Designing a minibinder against a COQ10 START domain protein

A leucine on a β-strand near the N-terminus marks the middle of this site, with an isoleucine on another strand to one side and a helix bearing aspartate and arginine side chains to the other. The target is the coenzyme Q-binding protein COQ10 START domain-containing protein from unclassified Gammaproteobacteria, and the binder is a 66-residue minibinder. All structures and all effects on binding described here come from computational prediction, and none is measured.

Target sequence: MREVRRSALVSYTALQMFDLVADVERYPEFLPWCSGASVIEREGEHVIARLALARGRTRAEFTTRNRLVTGEFLEMHLVEGPFTMLDGRWDFRQIGGSGSRVELLMRFETRSSLAGLLLGPTFESICNQLVDAFVRRARSVYV

Starting binder: DLFDAIKEKYGYDVIAYPEDEDGLRIYDVRNLKTGKRYRFISALSEAAFKRLLEDFIKQEQEEEEQ

The two are predicted to dock like this:
Amino acid sequence: MREVRRSALVSYTALQMFDLVADVERYPEFLPWCSGASVIEREGEHVIARLALARGRTRAEFTTRNRLVTGEFLEMHLVEGPFTMLDGRWDFRQIGGSGSRVELLMRFETRSSLAGLLLGPTFESICNQLVDAFVRRARSVYV
Amino acid sequence: DLFDAIKEKYGYDVIAYPEDEDGLRIYDVRNLKTGKRYRFISALSEAAFKRLLEDFIKQEQEEEEQ
């Protein structure tokens, strides 16, 4: 099992950062590994999202069921994909009047196969860079 | 050192790493009383990060007192 934990302190509100992470369909605009992103279903607090990953020769698609509480957190649970498990959570915490803490925790395990051996390190690298990518996205979106 | 005041006033130790190509910097932060550790990335200047970190620390200390 692999685990990634990353945090940032930013001068954007918790809601501002939440909105970027929740807007799954825009991920291909700024995440180089993301070759596709779609929302399959929206129902109440839950969103079913499918992401396509392409990096080097590695390709994968996976579907998660996400639970969103606006401005507070986004949880992700595996529905379908090349993983035996995948659980993620974004937490957003207001800091002072105009800043926030953003934290990502990802835990996952890929299938025991040649494809899984290639995917594991690639997905871990991608996850280690996710918070960085959203910090950069915030700078470009919230000028 | 910019973060010496943070250590003296709040008991938090801060190590700031060099800025990367994109202007992002890693900060390792440790509460010396509790041993809690944090690793933050930030695009803020060190001065702006210090100010936001002070707000973060104050909020953490209020939670610890509850």
């Amino acid at each position: 099992m692999r685990e990634v934990r990353r945090s940032a302190l930013v001068s954007y509100t918790a809601l501002q950062m939440f909105d970027l992470v929740a807007d799954v369909e825009r991920y291909p605009e700024f995440l180089p590994w993301c070759s596709g992103a779609s929302v399959i279903e929206r129902e109440g607090e839950h969103v079913i999202a499918r992401l396509a990953l392409a990096r080097g020769r590695t390709r994968a698609e996976f579907t998660t069921r996400n639970r969103l509480v606006t401005g507070e957190f986004l949880e992700m649970h595996l529905v379908e994909g090349p993983f035996t498990m995948l659980d993620g959570r974004w937490d957003f915490r207001q800091i002072g009047g105009s800043g926030s803490r953003v934290e990502l925790l990802m835990r996952f395990e890929t299938r025991s196969s040649l494809a899984g051996l290639l995917l594991g390190p690639t997905f871990e690298s991608i996850c280690n860079q996710l918070v960085d990518a959203f910090v950069r996205r915030a700078r470009s979106v919230y000028v | 050192d910019l973060f010496d005041a943070i250590k003296e006033k709040y008991g938090y130790d801060v190590i700031a790493y060099p800025e990367d190509e994109d202007g992002l910097r890693i900060y390792d932060v440790r509460n010396l009383k509790t041993g809690k550790r944090y690793r933050f990335i930030s695009a803020l200047s060190e001065a702006a990060f210090k100010r936001l970190l002070e707000d973060f620390i104050k909020q953490e200390q209020e939670e610890e007192e509850q």

In the starting model, the binder's third strand pairs with the target strand around L9, its second helix lies across target L9 and I95, and its D22 and L24 meet the target helix. Each design makes one or more substitutions in the running best, which is initially the starting binder.

The first design is F56I. Binder F56, on the second helix, packs against target L9 and I95. The variant's predicted affinity is much lower than that of the running best. It has no reliable docked model, so its contacts are unknown. Isoleucine is still hydrophobic, but it is shorter and β-branched, and in this arrangement it may fail to cover the surface that the ring does.

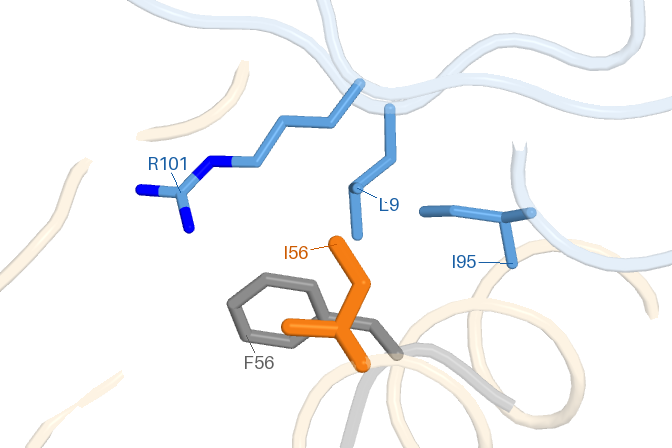
F56I beside target L9, I95 and R101, with the old side chain in gray, the new one in orange and the target's residues in blue. The close-ups each come from a single predicted structure, whose polar contacts are dashed; the text follows the consensus of the predictions, so the two can differ.

The next design combines F40Y, Q59D and E60A. Binder F40, on the third strand, rests on target S7, A8, L9 and R101. On the second helix, Q59 hydrogen-bonds to the backbone of target Q94 and G96 and packs on I95, while E60 forms a salt bridge with target R93. Together the substitutions are predicted to hurt binding, and the complex cannot be modelled with confidence. Alanine cannot make the salt bridge and aspartate lacks glutamine's hydrogen-bond donor, but neither loss is separated from the added hydroxyl at position 40.

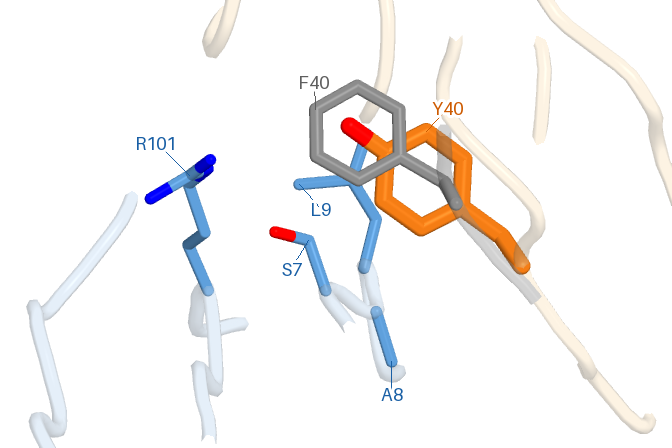
F40Y with target S7, A8, L9 and R101.

F40N, L53R and E63D come next. Besides F40 on the target strand, this involves binder L53, which only grazes target L9, and binder E63, another salt-bridge partner of target R93. If we introduce all three, the prediction is much looser binding, with no dependable pose. Removing the ring, placing a charge near L9 and shortening the reach toward R93 could each contribute.

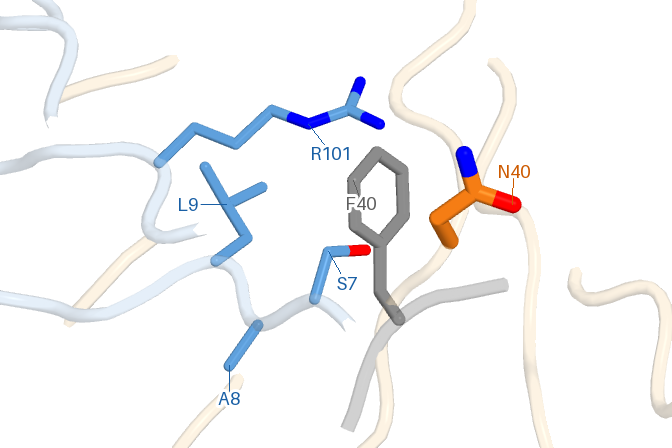
F40N with target S7, A8, L9 and R101.

Q59K alone replaces the binder amide that bonds to the backbone of target Q94 and G96. The change seems to hurt predicted binding badly, and the variant's placement is uncertain. Lysine probably cannot reproduce the amide's hydrogen-bond geometry, and it brings a positive charge into the neighbourhood of target R93.

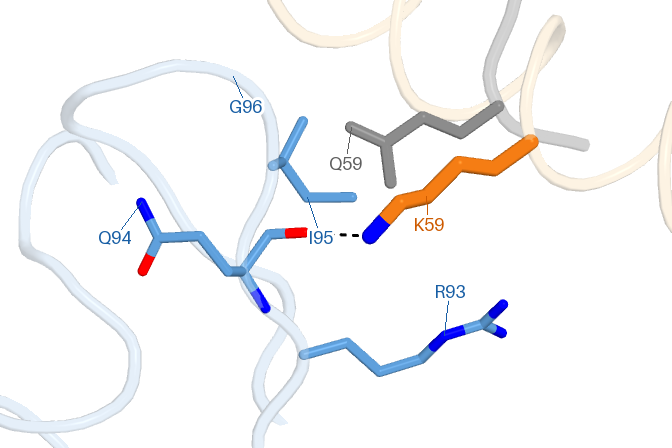
Q59K with target R93, Q94, I95 and G96.

Another design joins F40Q, D55S and F56I. Both binder phenylalanines pack on target L9, whereas binder D55 just brushes target I95 and G96. The set leaves the binder much weaker in the prediction, without a trustworthy pose. F56I is already costly alone, so this says little about the other two substitutions, except that they do not rescue it.

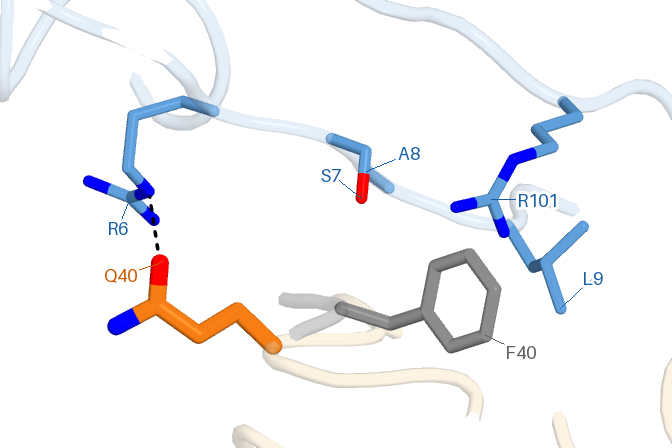
F40Q with target R6, S7, A8, L9 and R101.

F40M, F49K and F56V together replace the binder's aromatic rings around target L9, including F49, which reaches it from the second helix. This variant's computed affinity is lower than that of the running best. No firm pose emerges. Stripping so much aromatic surface from the leucine while adding a charge is a plausible cause, though the share of each substitution is unknown.

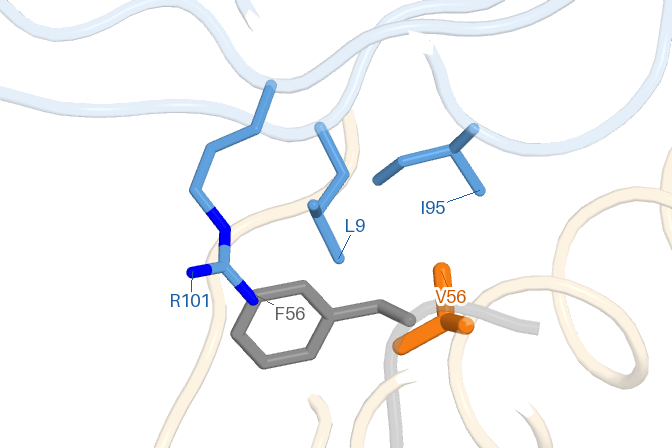
F56V with target L9, I95 and R101.

Consider D22N, F56A and Q59R. Binder D22 sits in a loop, where it packs and forms a salt bridge with target R136 and makes a backbone hydrogen bond to R139, while F56 and Q59 both lie on target I95. The combination is predicted to hurt binding severely, and the model cannot settle on a placement. It removes an acid and a ring and puts a positive charge at position 59, as Q59K does, so several causes are possible.

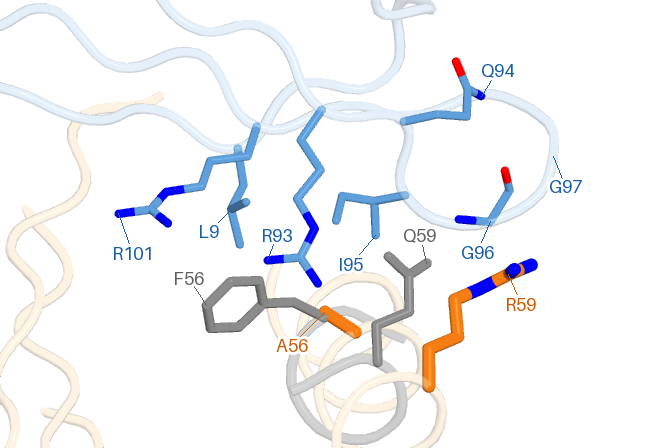
F56A and Q59R, laid onto the earlier design's pose, with target L9, R93, Q94, I95, G96 and R101.

R39H alters a residue on the binder's third strand that makes only glancing contact with target S7. With histidine in place, predicted binding holds roughly steady. H39 makes a backbone hydrogen bond to S7, and binder I41 stops packing on target A8. The side chain at 39 probably contributes little to the interface, and the substitution is not kept.

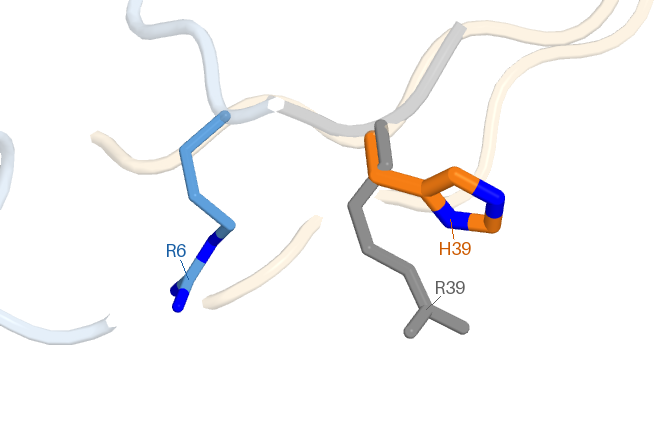
R39H with target R6.

L52Y changes a residue of the second helix that nestles against target L9, V10 and I95. The change seems to do considerable harm to predicted binding, and no convincing complex results. The likely reason is that a space suited to leucine cannot take a longer, rigid ring with a polar tip. The starting binder is still the running best.

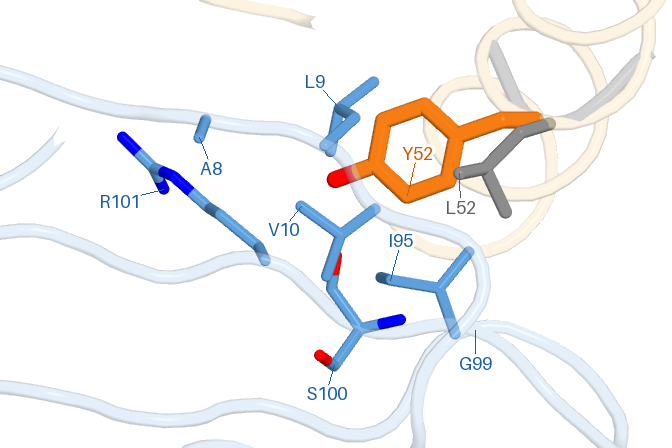
L52Y, laid onto the earlier design's pose, with target A8, L9, V10, I95 and R101.

F40K, on its own, replaces the ring that lies on target S7, A8, L9 and R101. It leaves the binder much stronger in the prediction and becomes the running best. K40 packs on target R6 and makes a backbone hydrogen bond to it, and the strand pairing shifts. Binder I41 gives up its backbone bonds to target S7 and L9 and its contact with V131. Binder S42 now pairs with both S7 and L9, packs on A8 and hydrogen-bonds to R6. Lysine beside arginine offers no charge attraction, so the gain probably comes from the resettled interface as a whole.

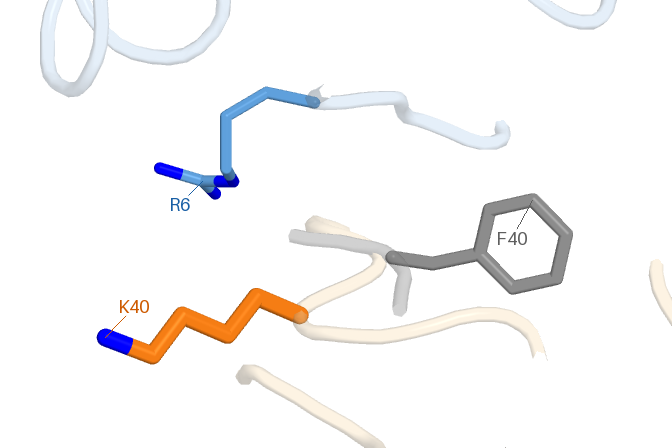
F40K with target R6, the old binder laid onto the new pose.

With K40 carried forward, the next design is F49Q, at a binder ring that packs on target L9. The variant's predicted affinity is far below that of the running best, and its pose is unresolved. A polar amide may be poorly tolerated among the nonpolar side chains on this face of the helix.

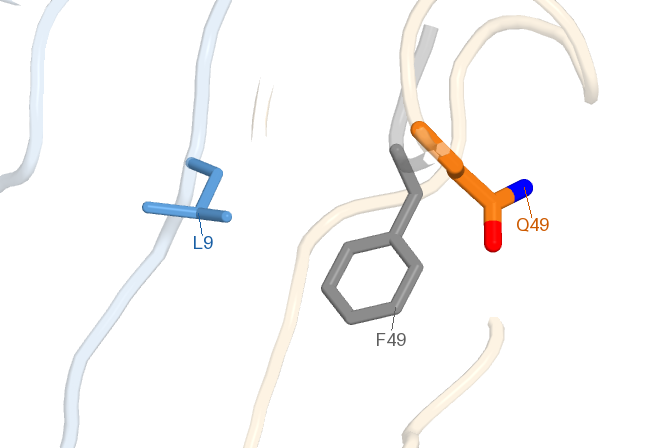
F49Q, laid onto the earlier design's pose, with target L9.

Now take F56T. In the K40 pose, binder F56 packs on target I95 and R101. The substitution makes essentially no difference to predicted binding and is not kept. T56 only skims target L9 and I95, and binder L53 loses its packing on L9. Threonine is β-branched like isoleucine, so branching alone cannot explain the earlier cost of F56I. The two are tested in different backgrounds, and the shifted pose may depend less on this ring.

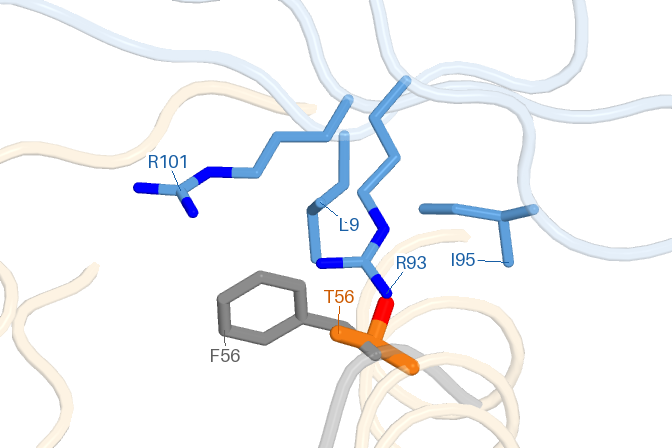
F56T with target L9, R93, I95 and R101.

S42E, D55F and E60S are made together. Binder S42 pairs with the target strand, packs on A8 and hydrogen-bonds to target R6 and D132. Binder D55 packs on target I95, and E60 bridges to target R93. Introducing them gives far looser predicted binding and no credible pose. Glutamate at 42 could crowd the strand junction and repel D132, but the bulk at 55 or the missing salt bridge could matter as much.

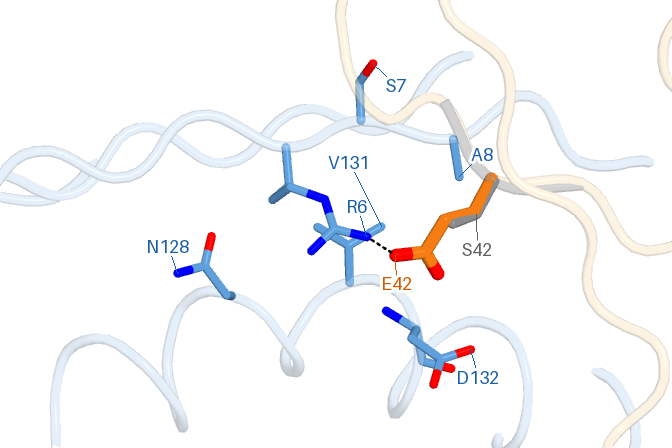
S42E with target R6, S7, A8, V131 and D132.

K40E reverses the charge of the binder residue lying against target R6. The change seems to hurt greatly in the prediction. Yet E40 looks well connected, with hydrogen bonds to target S7 and the A8 backbone, and both packing and a salt bridge with target R101. The strands slip back to their original pairing through binder I41, while S42 loses its contacts with R6, S7 and A8. The contacts alone do not explain the drop, and a new salt bridge is evidently no guarantee of a better prediction.

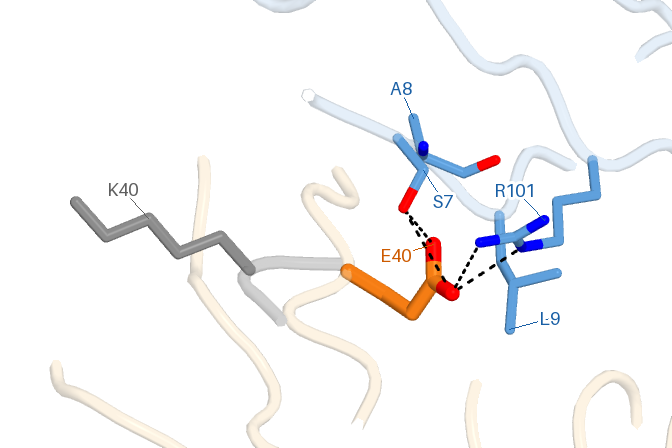
K40E with target S7, A8, L9 and R101, the old binder laid onto the new pose.

F49I puts an aliphatic side chain in place of the binder ring on target L9. It leaves the binder about equally good in the prediction and is not kept. I49 has no consistent contact with the target. Binder F56 moves onto L9 and binder E46 hydrogen-bonds to target S11, while binder L44 and L53 stop packing on target Y12 and L9, respectively. Set beside F49Q, this suggests that nonpolar character matters more at 49 than direct contact, perhaps because it supports the binder's own packing.

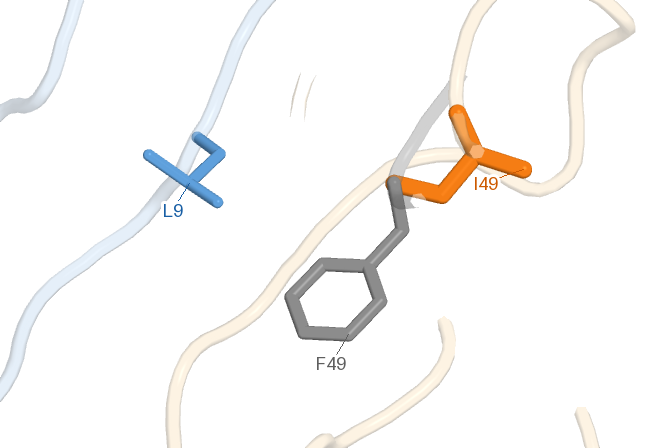
F49I with target L9.

L44S lies in the loop after the binder's third strand, where the leucine packs on target Y12, V135 and R139 in the K40 pose. The variant's computed affinity is much lower than that of the running best. S44 manages only a faint contact with target S11, and binder L53 comes off L9. That L53 contact also disappears in designs with unchanged predicted binding, so the likelier cause is the loss of hydrophobic packing against the target helix.

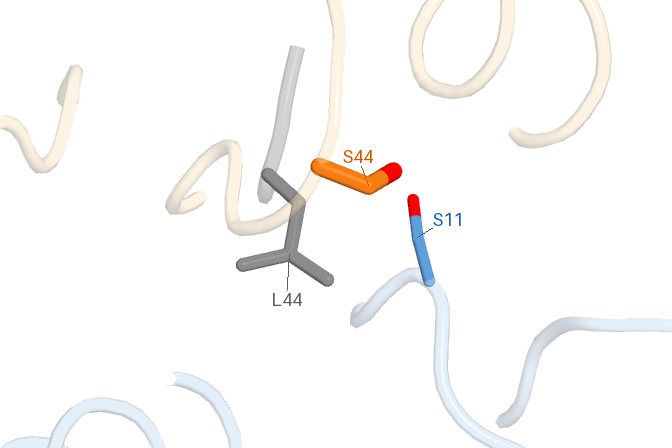
L44S with target S11, the old binder laid onto the new pose.

Consider K40F, I41V and L53A. In the running best, binder K40 lies on target R6, I41 on target A8 and L53 on target L9. The combination is predicted to help binding and becomes the running best. The restored F40 covers target S7, A8, L9 and R101 again. V41 packs on target R6 and D132 and takes over the backbone pairing with S7 and L9, while A53 hardly reaches L9. Binder S42 trades its contacts with R6, S7 and A8 for a hydrogen bond to the L9 backbone, and binder L52 and D55 gain packing on target I95 and G96, respectively. The smaller side chains may let the original arrangement seat more closely, but neither is tested alone.

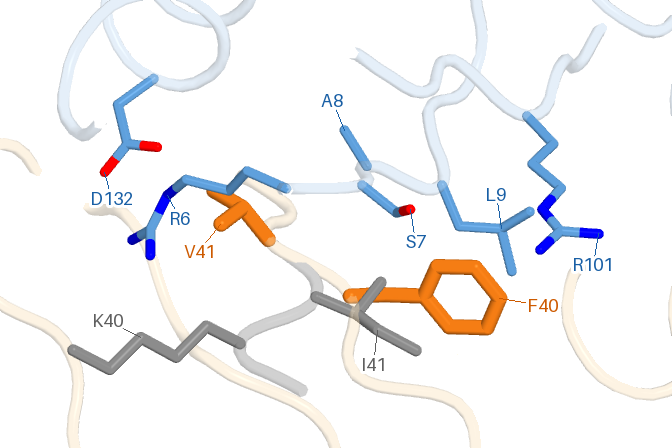
I41V and K40F with target R6, S7, A8, L9, R101 and D132.

That design is the best overall. Since position 40 returns to phenylalanine, it differs from the start only by I41V and L53A, yet its predicted binding is far better and its interface is modelled with confidence.

Final binder: DLFDAIKEKYGYDVIAYPEDEDGLRIYDVRNLKTGKRYRFVSALSEAAFKRLAEDFIKQEQEEEEQ

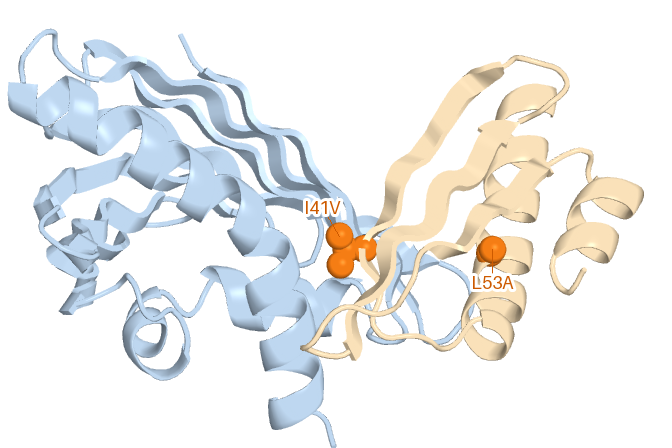
The whole final complex, with the target in pale blue, the binder in pale orange and the side chains that differ from the start as orange spheres.

The predictions favor a binder that pairs a strand with the backbone of target S7 and L9 and covers target L9 and I95 with nonpolar side chains. In the best model, V41 makes the pairing, with S42 beside it, and F40, F49, L52 and F56 supply the cover. Valine at 41 and alanine at 53 are favored as a pair alongside F40. Polar contacts line the rim: binder Q59 reaches the backbone of target Q94 and G96, binder E60 and E63 meet target R93, and binder D22 meets target R136, although the acids are never tested singly.

Side-chain preferences appear to depend on the pose. Lysine at 40 is favored with a shifted pairing, and in that background position 44 favors leucine over serine, 49 accepts isoleucine and 56 accepts threonine. The predictions argue against isoleucine at 56, tyrosine at 52 and lysine at 59 in the starting arrangement, and against glutamine at 49 or glutamate at 40 in the lysine-bearing design.